# Designing a minibinder for a Stenotrophomonas BLUF domain protein

The target is a BLUF domain-containing protein from Stenotrophomonas.

Target sequence: MPLHALVYCSQALPGLTLYQIDELAKDAAAHNLIAGVTGVLLTDGKKFLQYIEGPEEGVALAYSRITNATSHMSIVELGRSRGGPRRFPYWSMRWLPVEPEDLRIAEVSDWRGLPFREEVDMNQVPTGVERMTYLVDPYVGLGPIMGPGGSALF

Starting binder sequence: MSREERRKALSEALARVSRSKKGRKSRWFMRDLRSVIENKENLSEEEFEEQLEVVLYLLVILMALAGVPIPDETLSDQADDIVEIYEEEFQ

A model of the two together, with the target as the first chain:
């Protein structure tokens, strides 16, 4: 079954704490697990860049919760795919800290169609999906990191 | 790992992150750590430990990204130790 995927960016509610971000991710993880959705939430504390993937109905439910959430505003969908592989199978949801410059560069990258390129030429400009993959990869090697409510799919 | 070894690892990690000039993640961490500790009196013991664990989760990530990972067991039962270290080193 080909998977739906979606990526958006948004502005976090001012004053949102690490605890509140972690609670948001845990809540999303619980719902996503039931819906067969995996994803990652990148944040610098002020902005969100989130990727979700899974069955069409699961992604639709997750995005409905996202668009109705009061934890952020100015939501902009950057890209969507209706038939792709599972790209981030590691977590039903997990937040990852990133530097503001890395988030900005990923945000303004090309997300159209969420393409997957098996081989990336050094002369090609990375897509948004590829930049996100680069940002996520260091965390994949760390394995599950204990926290309140631990959300690892493994 | 003994409690003394865990406390020493934690103290060294906090010192490294507090000295870091690698951008906003270190300042974000220190801000939230300070906020949790300074609000301890307004939190139940359980609430304090829960909020502290999240902040320490960021510490583990920051240390791993710096190439000096701390053992997962370092964070066990650290509430009293982290308060003491913070008050001794950073107040």
């Amino acid at each position: 079954m080909p998977l739906h995927a979606l990526v958006y960016c948004s502005q976090a509610l001012p004053g949102l704490t690490l605890y509140q971000i972690d609670e948001l991710a845990k809540d999303a993880a619980a719902h996503n697990l039931i819906a067969g959705v995996t994803g990652v939430l990148l944040t610098d504390g002020k902005k969100f860049l989130q990727y979700i993937e899974g069955p069409e109905e699961g992604v639709a439910l997750a995005y409905s919760r996202i668009t109705n959430a009061t934890s952020h505003m100015s939501i902009v969908e950057l890209g969507r795919s209706r038939g792709g592989p599972r790209r981030f199978p590691y977590w039903s949801m997990r937040w990852l800290p990133v530097e503001p410059e890395d988030l900005r560069i990923a945000e303004v990258s090309d997300w159209r169609g969420l393409p997957f390129r098996e081989e990336v030429d050094m002369n090609q400009v990375p897509t948004g999906v590829e930049r996100m993959t680069y940002l996520v990869d260091p965390y994949v090697g760390l394995g599950p990191i204990m926290g309140p409510g631990g959300s690892a799919l493994f | 790992m003994s409690r003394e070894e865990r406390r020493k690892a934690l103290s060294e990690a906090l010192a490294r992150v507090s000295r870091s000039k690698k951008g906003r993640k270190s300042r974000w961490f220190m801000r939230d750590l300070r906020s949790v500790i300074e609000n301890k009196e307004n939190l139940s013991e359980e609430e304090f430990e829960e909020q502290l664990e999240v902040v320490l989760y960021l510490l583990v990530i920051l240390m791993a990204l710096a190439g000096v990972p701390i053992p997962d067991e370092t964070l066990s039962d650290q509430a009293d130790d982290i308060v003491e270290i913070y008050e001794e080193e950073f107040q």

All structures here are computed, and each mutation's effect comes from comparing predicted interfaces rather than from measurement.

## The interface margins

The first variant, S11A, leaves computed binding essentially unchanged. Neither serine nor alanine at this site in the binder's first helix makes a lasting contact with the target. The starting design remains the template, the best design so far, on which each new variant is built.

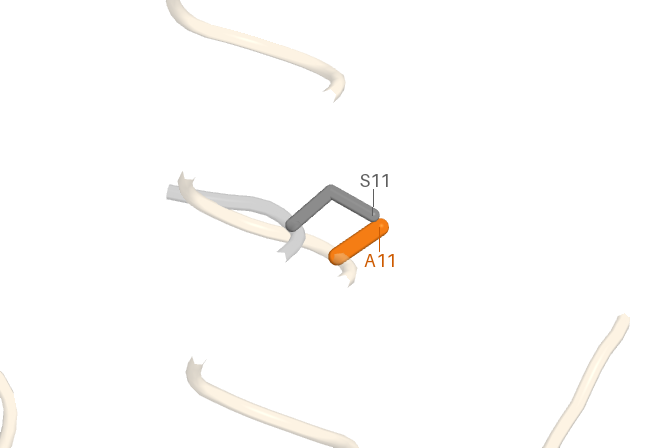
S11A is shown with the old side chain gray and the new one orange; target residues, blue in these close-ups, are too distant to appear here. Dashes in these pictures mark polar contacts in a single prediction; the text follows the consensus of the predictions, so the two can differ.

With E50H, in helix 3, computed binding goes down sharply. The glutamate only grazes the target's Y19, yet with histidine the binder can no longer be placed reliably. So light a contact does not explain the loss, and the mutation is dropped.

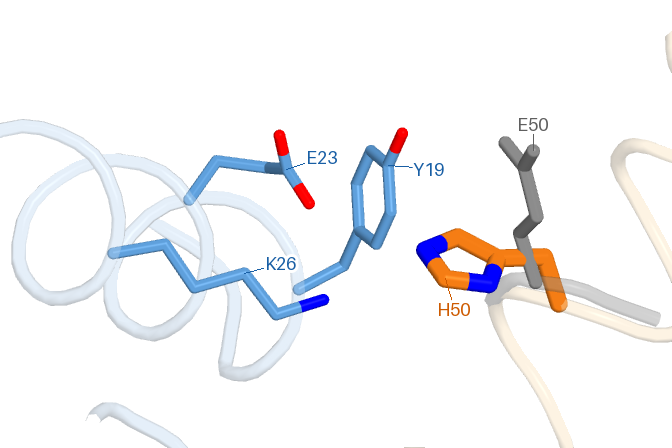
E50H is shown with target residues Y19, E23 and K26.

D72E makes no real difference to predicted binding. The loop aspartate has no consistent partner, and the longer glutamate merely brushes the target's I145. The template keeps D72.

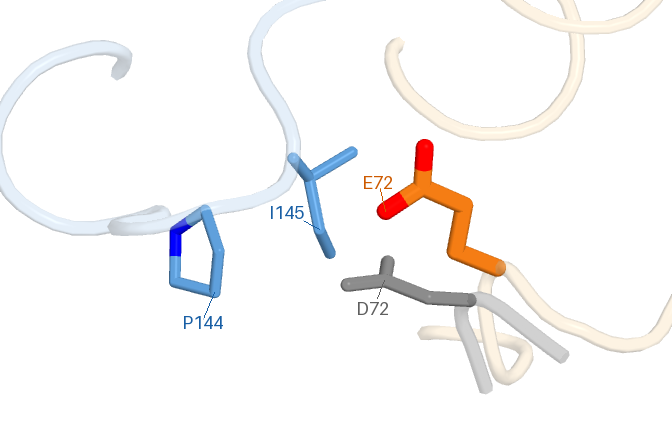
D72E is shown with target residues P144 and I145.

## The patches around the target's E99 and Y19

Together, G23S and K25E are predicted to diminish binding greatly, and the binder's placement becomes uncertain. In the template's helix 2, G23 skims the target's E99, while K25 lies along target residues P97, V98 and E99 and forms a salt bridge with the last. Glutamate would plausibly turn that attraction into repulsion, but the serine may contribute too. Neither is kept.

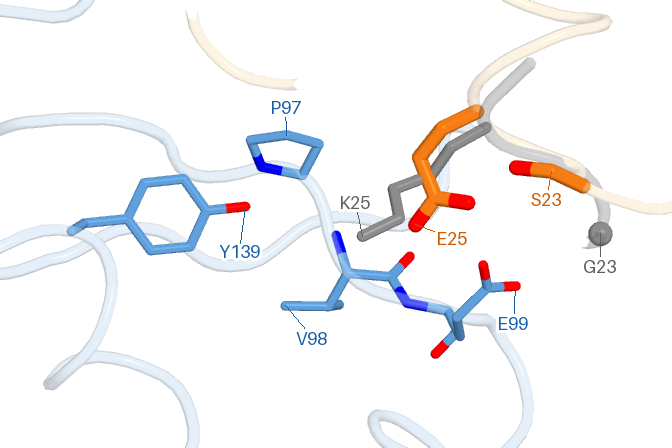
G23S and K25E are shown with target residues P97, V98, E99 and Y139.

Computed binding also goes down with R24K, which is discarded. The arginine rests against the target's P100 and hydrogen-bonds through its backbone to the target's E99, whereas the lysine variant has no dependable docking arrangement. Both residues are positive, so side-chain shape may matter more than charge here.

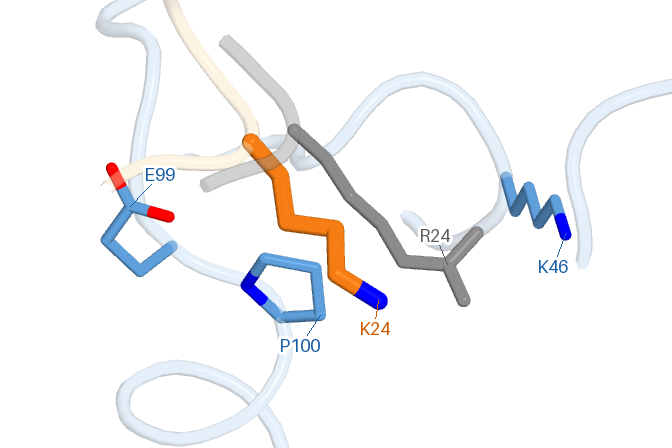
R24K is shown with target residues K46, E99 and P100.

Pairing Q51I with E53M in helix 3 brings a large drop in computed binding. Q51 originally leans on the target's Y19 and E53 on its P148; with both polar residues made hydrophobic, the complex is no longer modelled with confidence. Their effects cannot be separated, and the template stands.

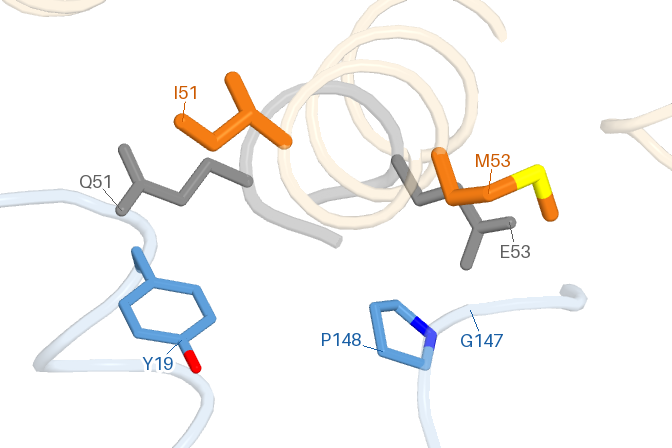
Q51I and E53M, laid onto the earlier design's pose, are shown with target residues Y19, G147 and P148.

## The surface around the target's L18, W95 and P97

F29I is predicted to boost binding. The phenylalanine in helix 2 has no stable target contact, but isoleucine settles against the target's L18. A compact, branched hydrocarbon probably fits beside this leucine better than a flat ring does. This variant becomes the template.

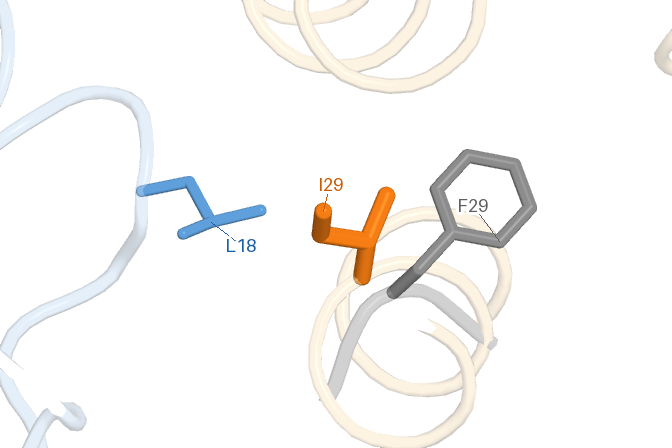
F29I is shown with target residue L18.

Computed binding goes up again with L58Y, which is carried forward. The leucine in helix 3 touches the target's L18, W95 and P97. Tyrosine retains the W95 and P97 contacts and adds hydrogen bonds to W95, including its backbone. The likely advantage is a ring that covers nonpolar surface while its hydroxyl reaches polar atoms.

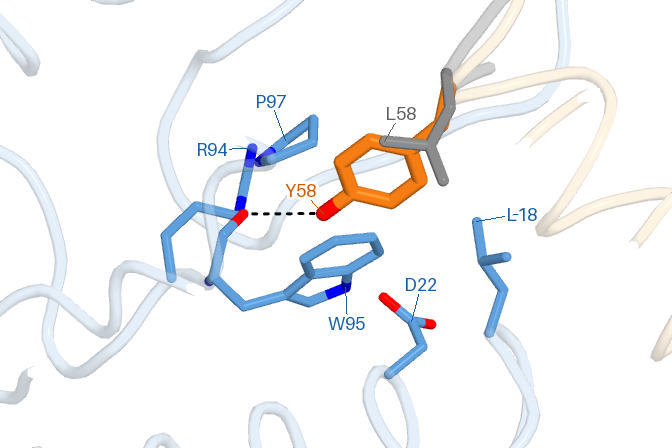
L58Y is shown with target residues L18, D22, R94, W95 and P97.

D32E holds computed binding about level. Either acid, on helix 2, touches the target's L18 and hydrogen-bonds to its backbone. The longer glutamate also reaches the target's T17, but contacts lost elsewhere, including that of binder W28 with L18, may offset this. The template retains D32.

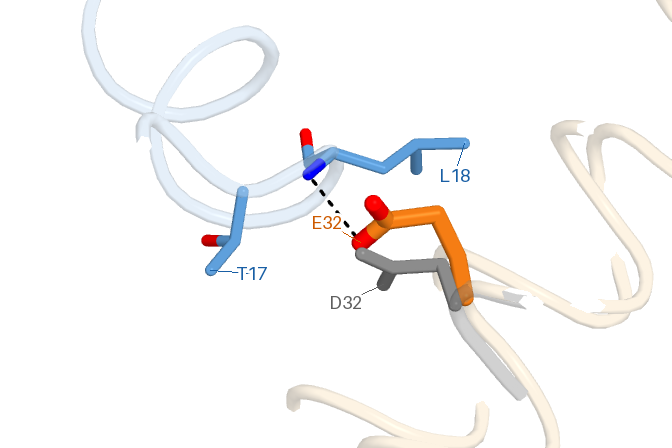
D32E is shown with target residues T17 and L18.

The double mutation K25A and L65A is predicted to boost binding and gives the next template. A25 gives up the lysine's contacts along target residues P97 to E99 and its hydrogen bond to target Y139, but keeps a backbone hydrogen bond to E99. In helix 3, A65 still meets the target's P138 and Y139, though no longer L142. Meanwhile, binder Y58 trades its bond to the target's W95 backbone for one to target D22. Smaller side chains may let the helices settle differently. Neither alanine can be credited alone, but the lysine is evidently dispensable.

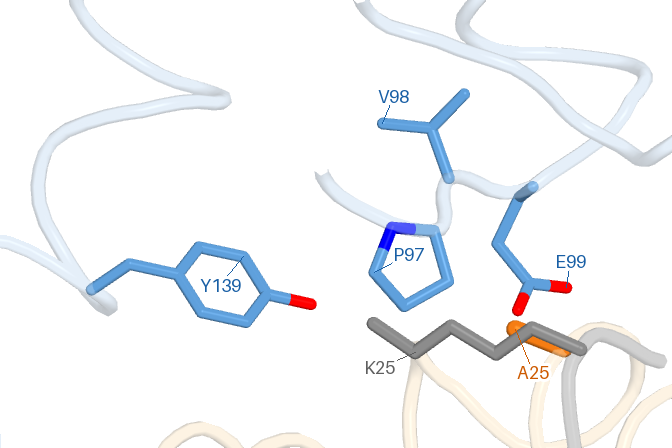
K25A is shown with target residues P97, V98, E99 and Y139.

Combining L10I with D32E sends computed binding down, so both are set aside. E32 again reaches the target's T17 and bonds to the L18 backbone, while position 10 in helix 1 has no regular target contact before or after. Since D32E alone was neutral on an earlier template, suspicion falls on L10I, perhaps through the binder's own packing.

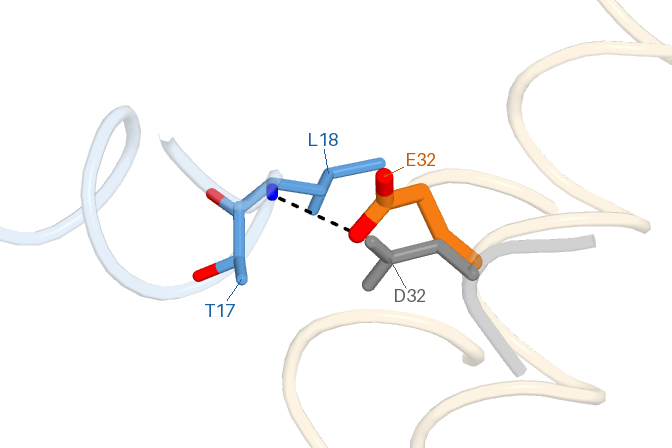
D32E is shown with target residues T17 and L18.

When R24H accompanies D32E, computed binding goes up, and both enter the template. Histidine preserves the backbone hydrogen bond to the target's E99 and the contact with its P100, although it no longer lies against E99. E32 adds the same target contacts as before, at T17 and the L18 backbone. The earlier D32E results point toward histidine as the helpful change, without isolating it.

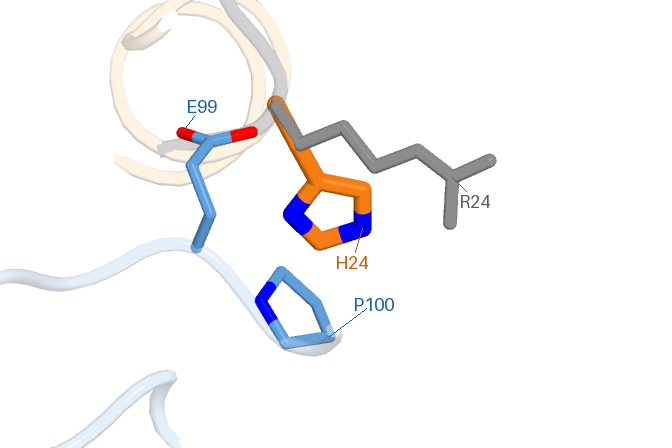
R24H is shown with target residues E99 and P100.

## Helix 3 along the target's R94, Y139 and Y19

Y57L with L62K is predicted to diminish binding. Position 57 exchanges a hydrogen bond to the target's R94 for nonpolar contacts with its I145 and L153. Position 62 makes the opposite trade, leaving the target's P97 for a hydrogen bond to its Y139. Binder Y58 also shifts its bonding from target D22 to R94 and the W95 backbone. The new contacts apparently fail to repay the old, and the template keeps Y57 and L62.

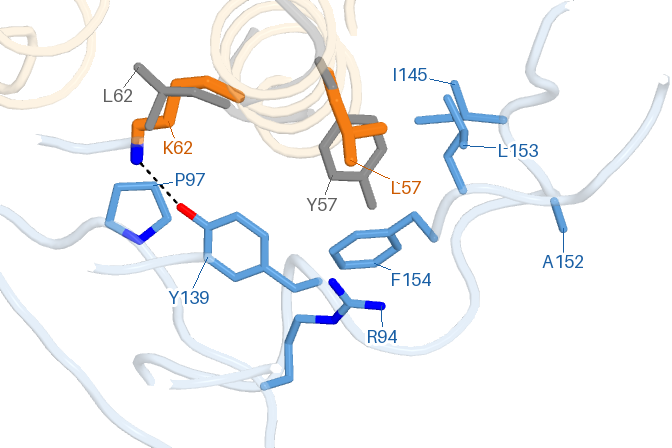
Y57L and L62K are shown with target residues R94, P97, Y139, I145, A152, L153 and F154.

Q51G lowers computed binding and is not adopted. Glutamine rests against the target's Y19, which glycine hardly reaches, and binder L62 also loses touch with target P97. Removing the side chain probably costs useful surface contact, and glycine may loosen the helix as well.

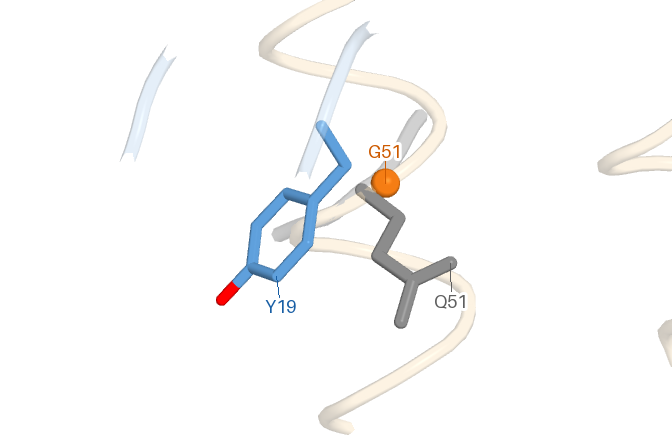
Q51G is shown with target residue Y19.

## The loop facing the target's E99 and Y139

Predicted binding scarcely moves with K22L. The loop lysine makes only glancing contact with the target's E99 and Y139, and leucine does likewise while also brushing its P97. Binder G23 and H24 gain hydrogen bonds to E99 without a net benefit, so K22 stays.

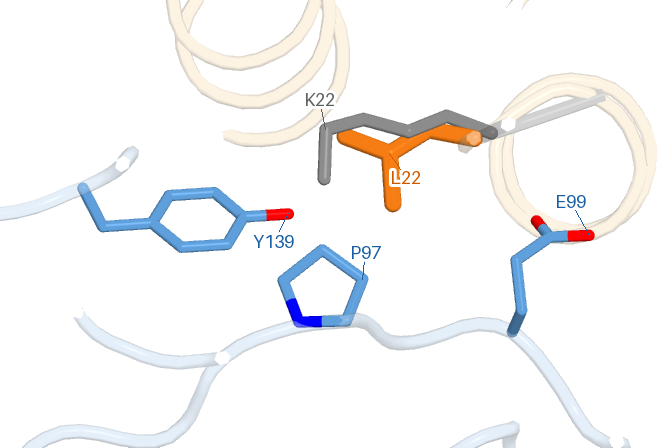
K22L is shown with target residues P97, E99 and Y139.

Computed binding goes down steeply with K21Y and H24R, and neither is retained. The loop lysine lightly touches the target's E99, and tyrosine adds only a faint contact with its P138. The restored arginine keeps the backbone bond to E99 but lies against that residue instead of target P100. Losing the proline contact may matter, although arginine made it in earlier templates, so the tyrosine could share responsibility.

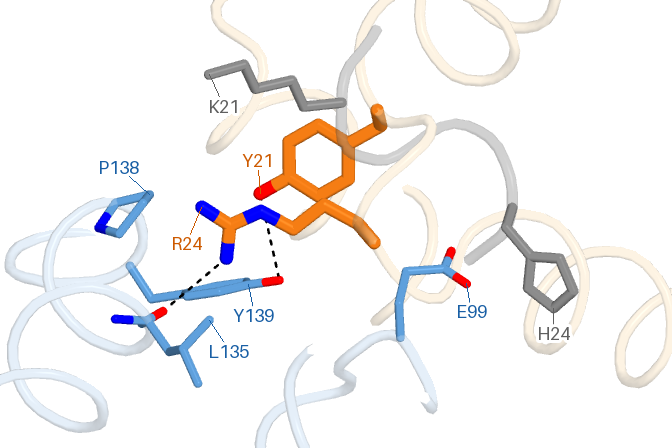
K21Y and H24R are shown with target residues E99, L135, P138 and Y139, with the old binder laid onto the new pose.

K22R and G23A together are predicted to diminish binding, leaving the template as it is. Arginine gains a hydrogen bond to the target's Y139, and alanine, like glycine, just skims its E99. Farther away, binder Y58 no longer presses against target D22. Both variants that replace G23 fare worse, hinting that glycine suits the start of helix 2, but each carries a second mutation.

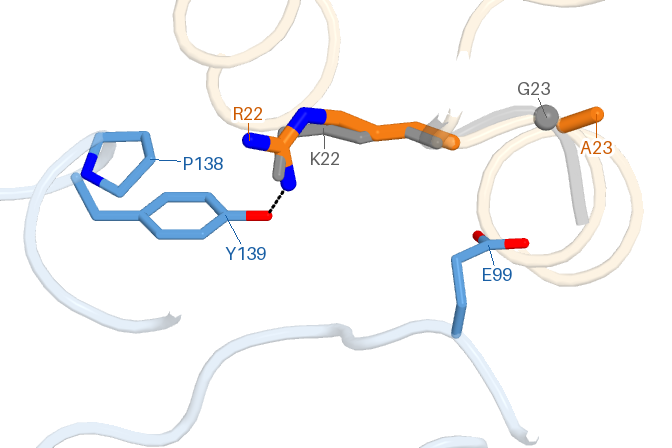
K22R and G23A are shown with target residues E99, P138 and Y139.

## The whole interface

The best design carries R24H, K25A, F29I, D32E, L58Y and L65A. Its interface is modelled with confidence, and its computed binding is far above that of the starting design.

Final binder sequence: MSREERRKALSEALARVSRSKKGHASRWIMRELRSVIENKENLSEEEFEEQLEVVLYYLVILMAAAGVPIPDETLSDQADDIVEIYEEEFQ

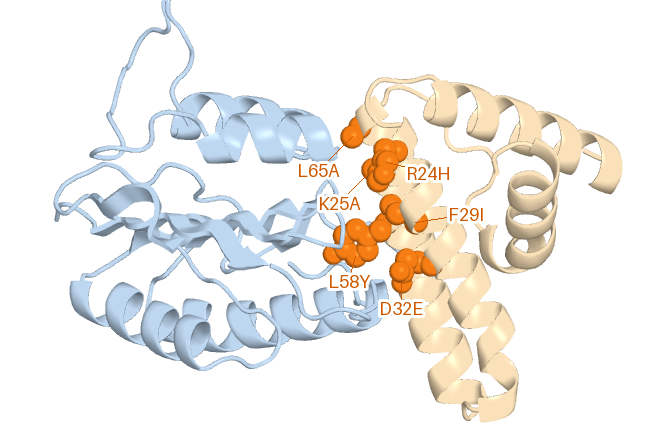
The final complex is shown with the target pale blue, the binder pale orange and the side chains that differ from the start as orange spheres.

The predictions favor a binder that covers the target's L18, W95 and P97 with well-fitted nonpolar and aromatic side chains: W28, I29, Y58 and L62. The clearest evidence is for a branched hydrophobe at binder position 29 and a tyrosine at 58, whose hydroxyl can bond to the target's D22 and W95. W28 is never varied, so its role is inferred from its broad contacts.

Around this core, the predictions favor keeping binder E50 and Q51 against target Y19, binder Y57 bonded to target R94, and either acid at binder position 32 beside the target's L18 backbone. Near the target's E99 and P100, binder H24 and A25 supply backbone hydrogen bonds with no need for a salt bridge, while a small A65 suffices against target P138 and Y139.

They argue against histidine at binder position 50, lysine at 24 and glycine at 51. More tentatively, because the evidence comes from paired mutations, they also disfavor an acid at 25, a bulky ring at 21, and replacing G23 or L10.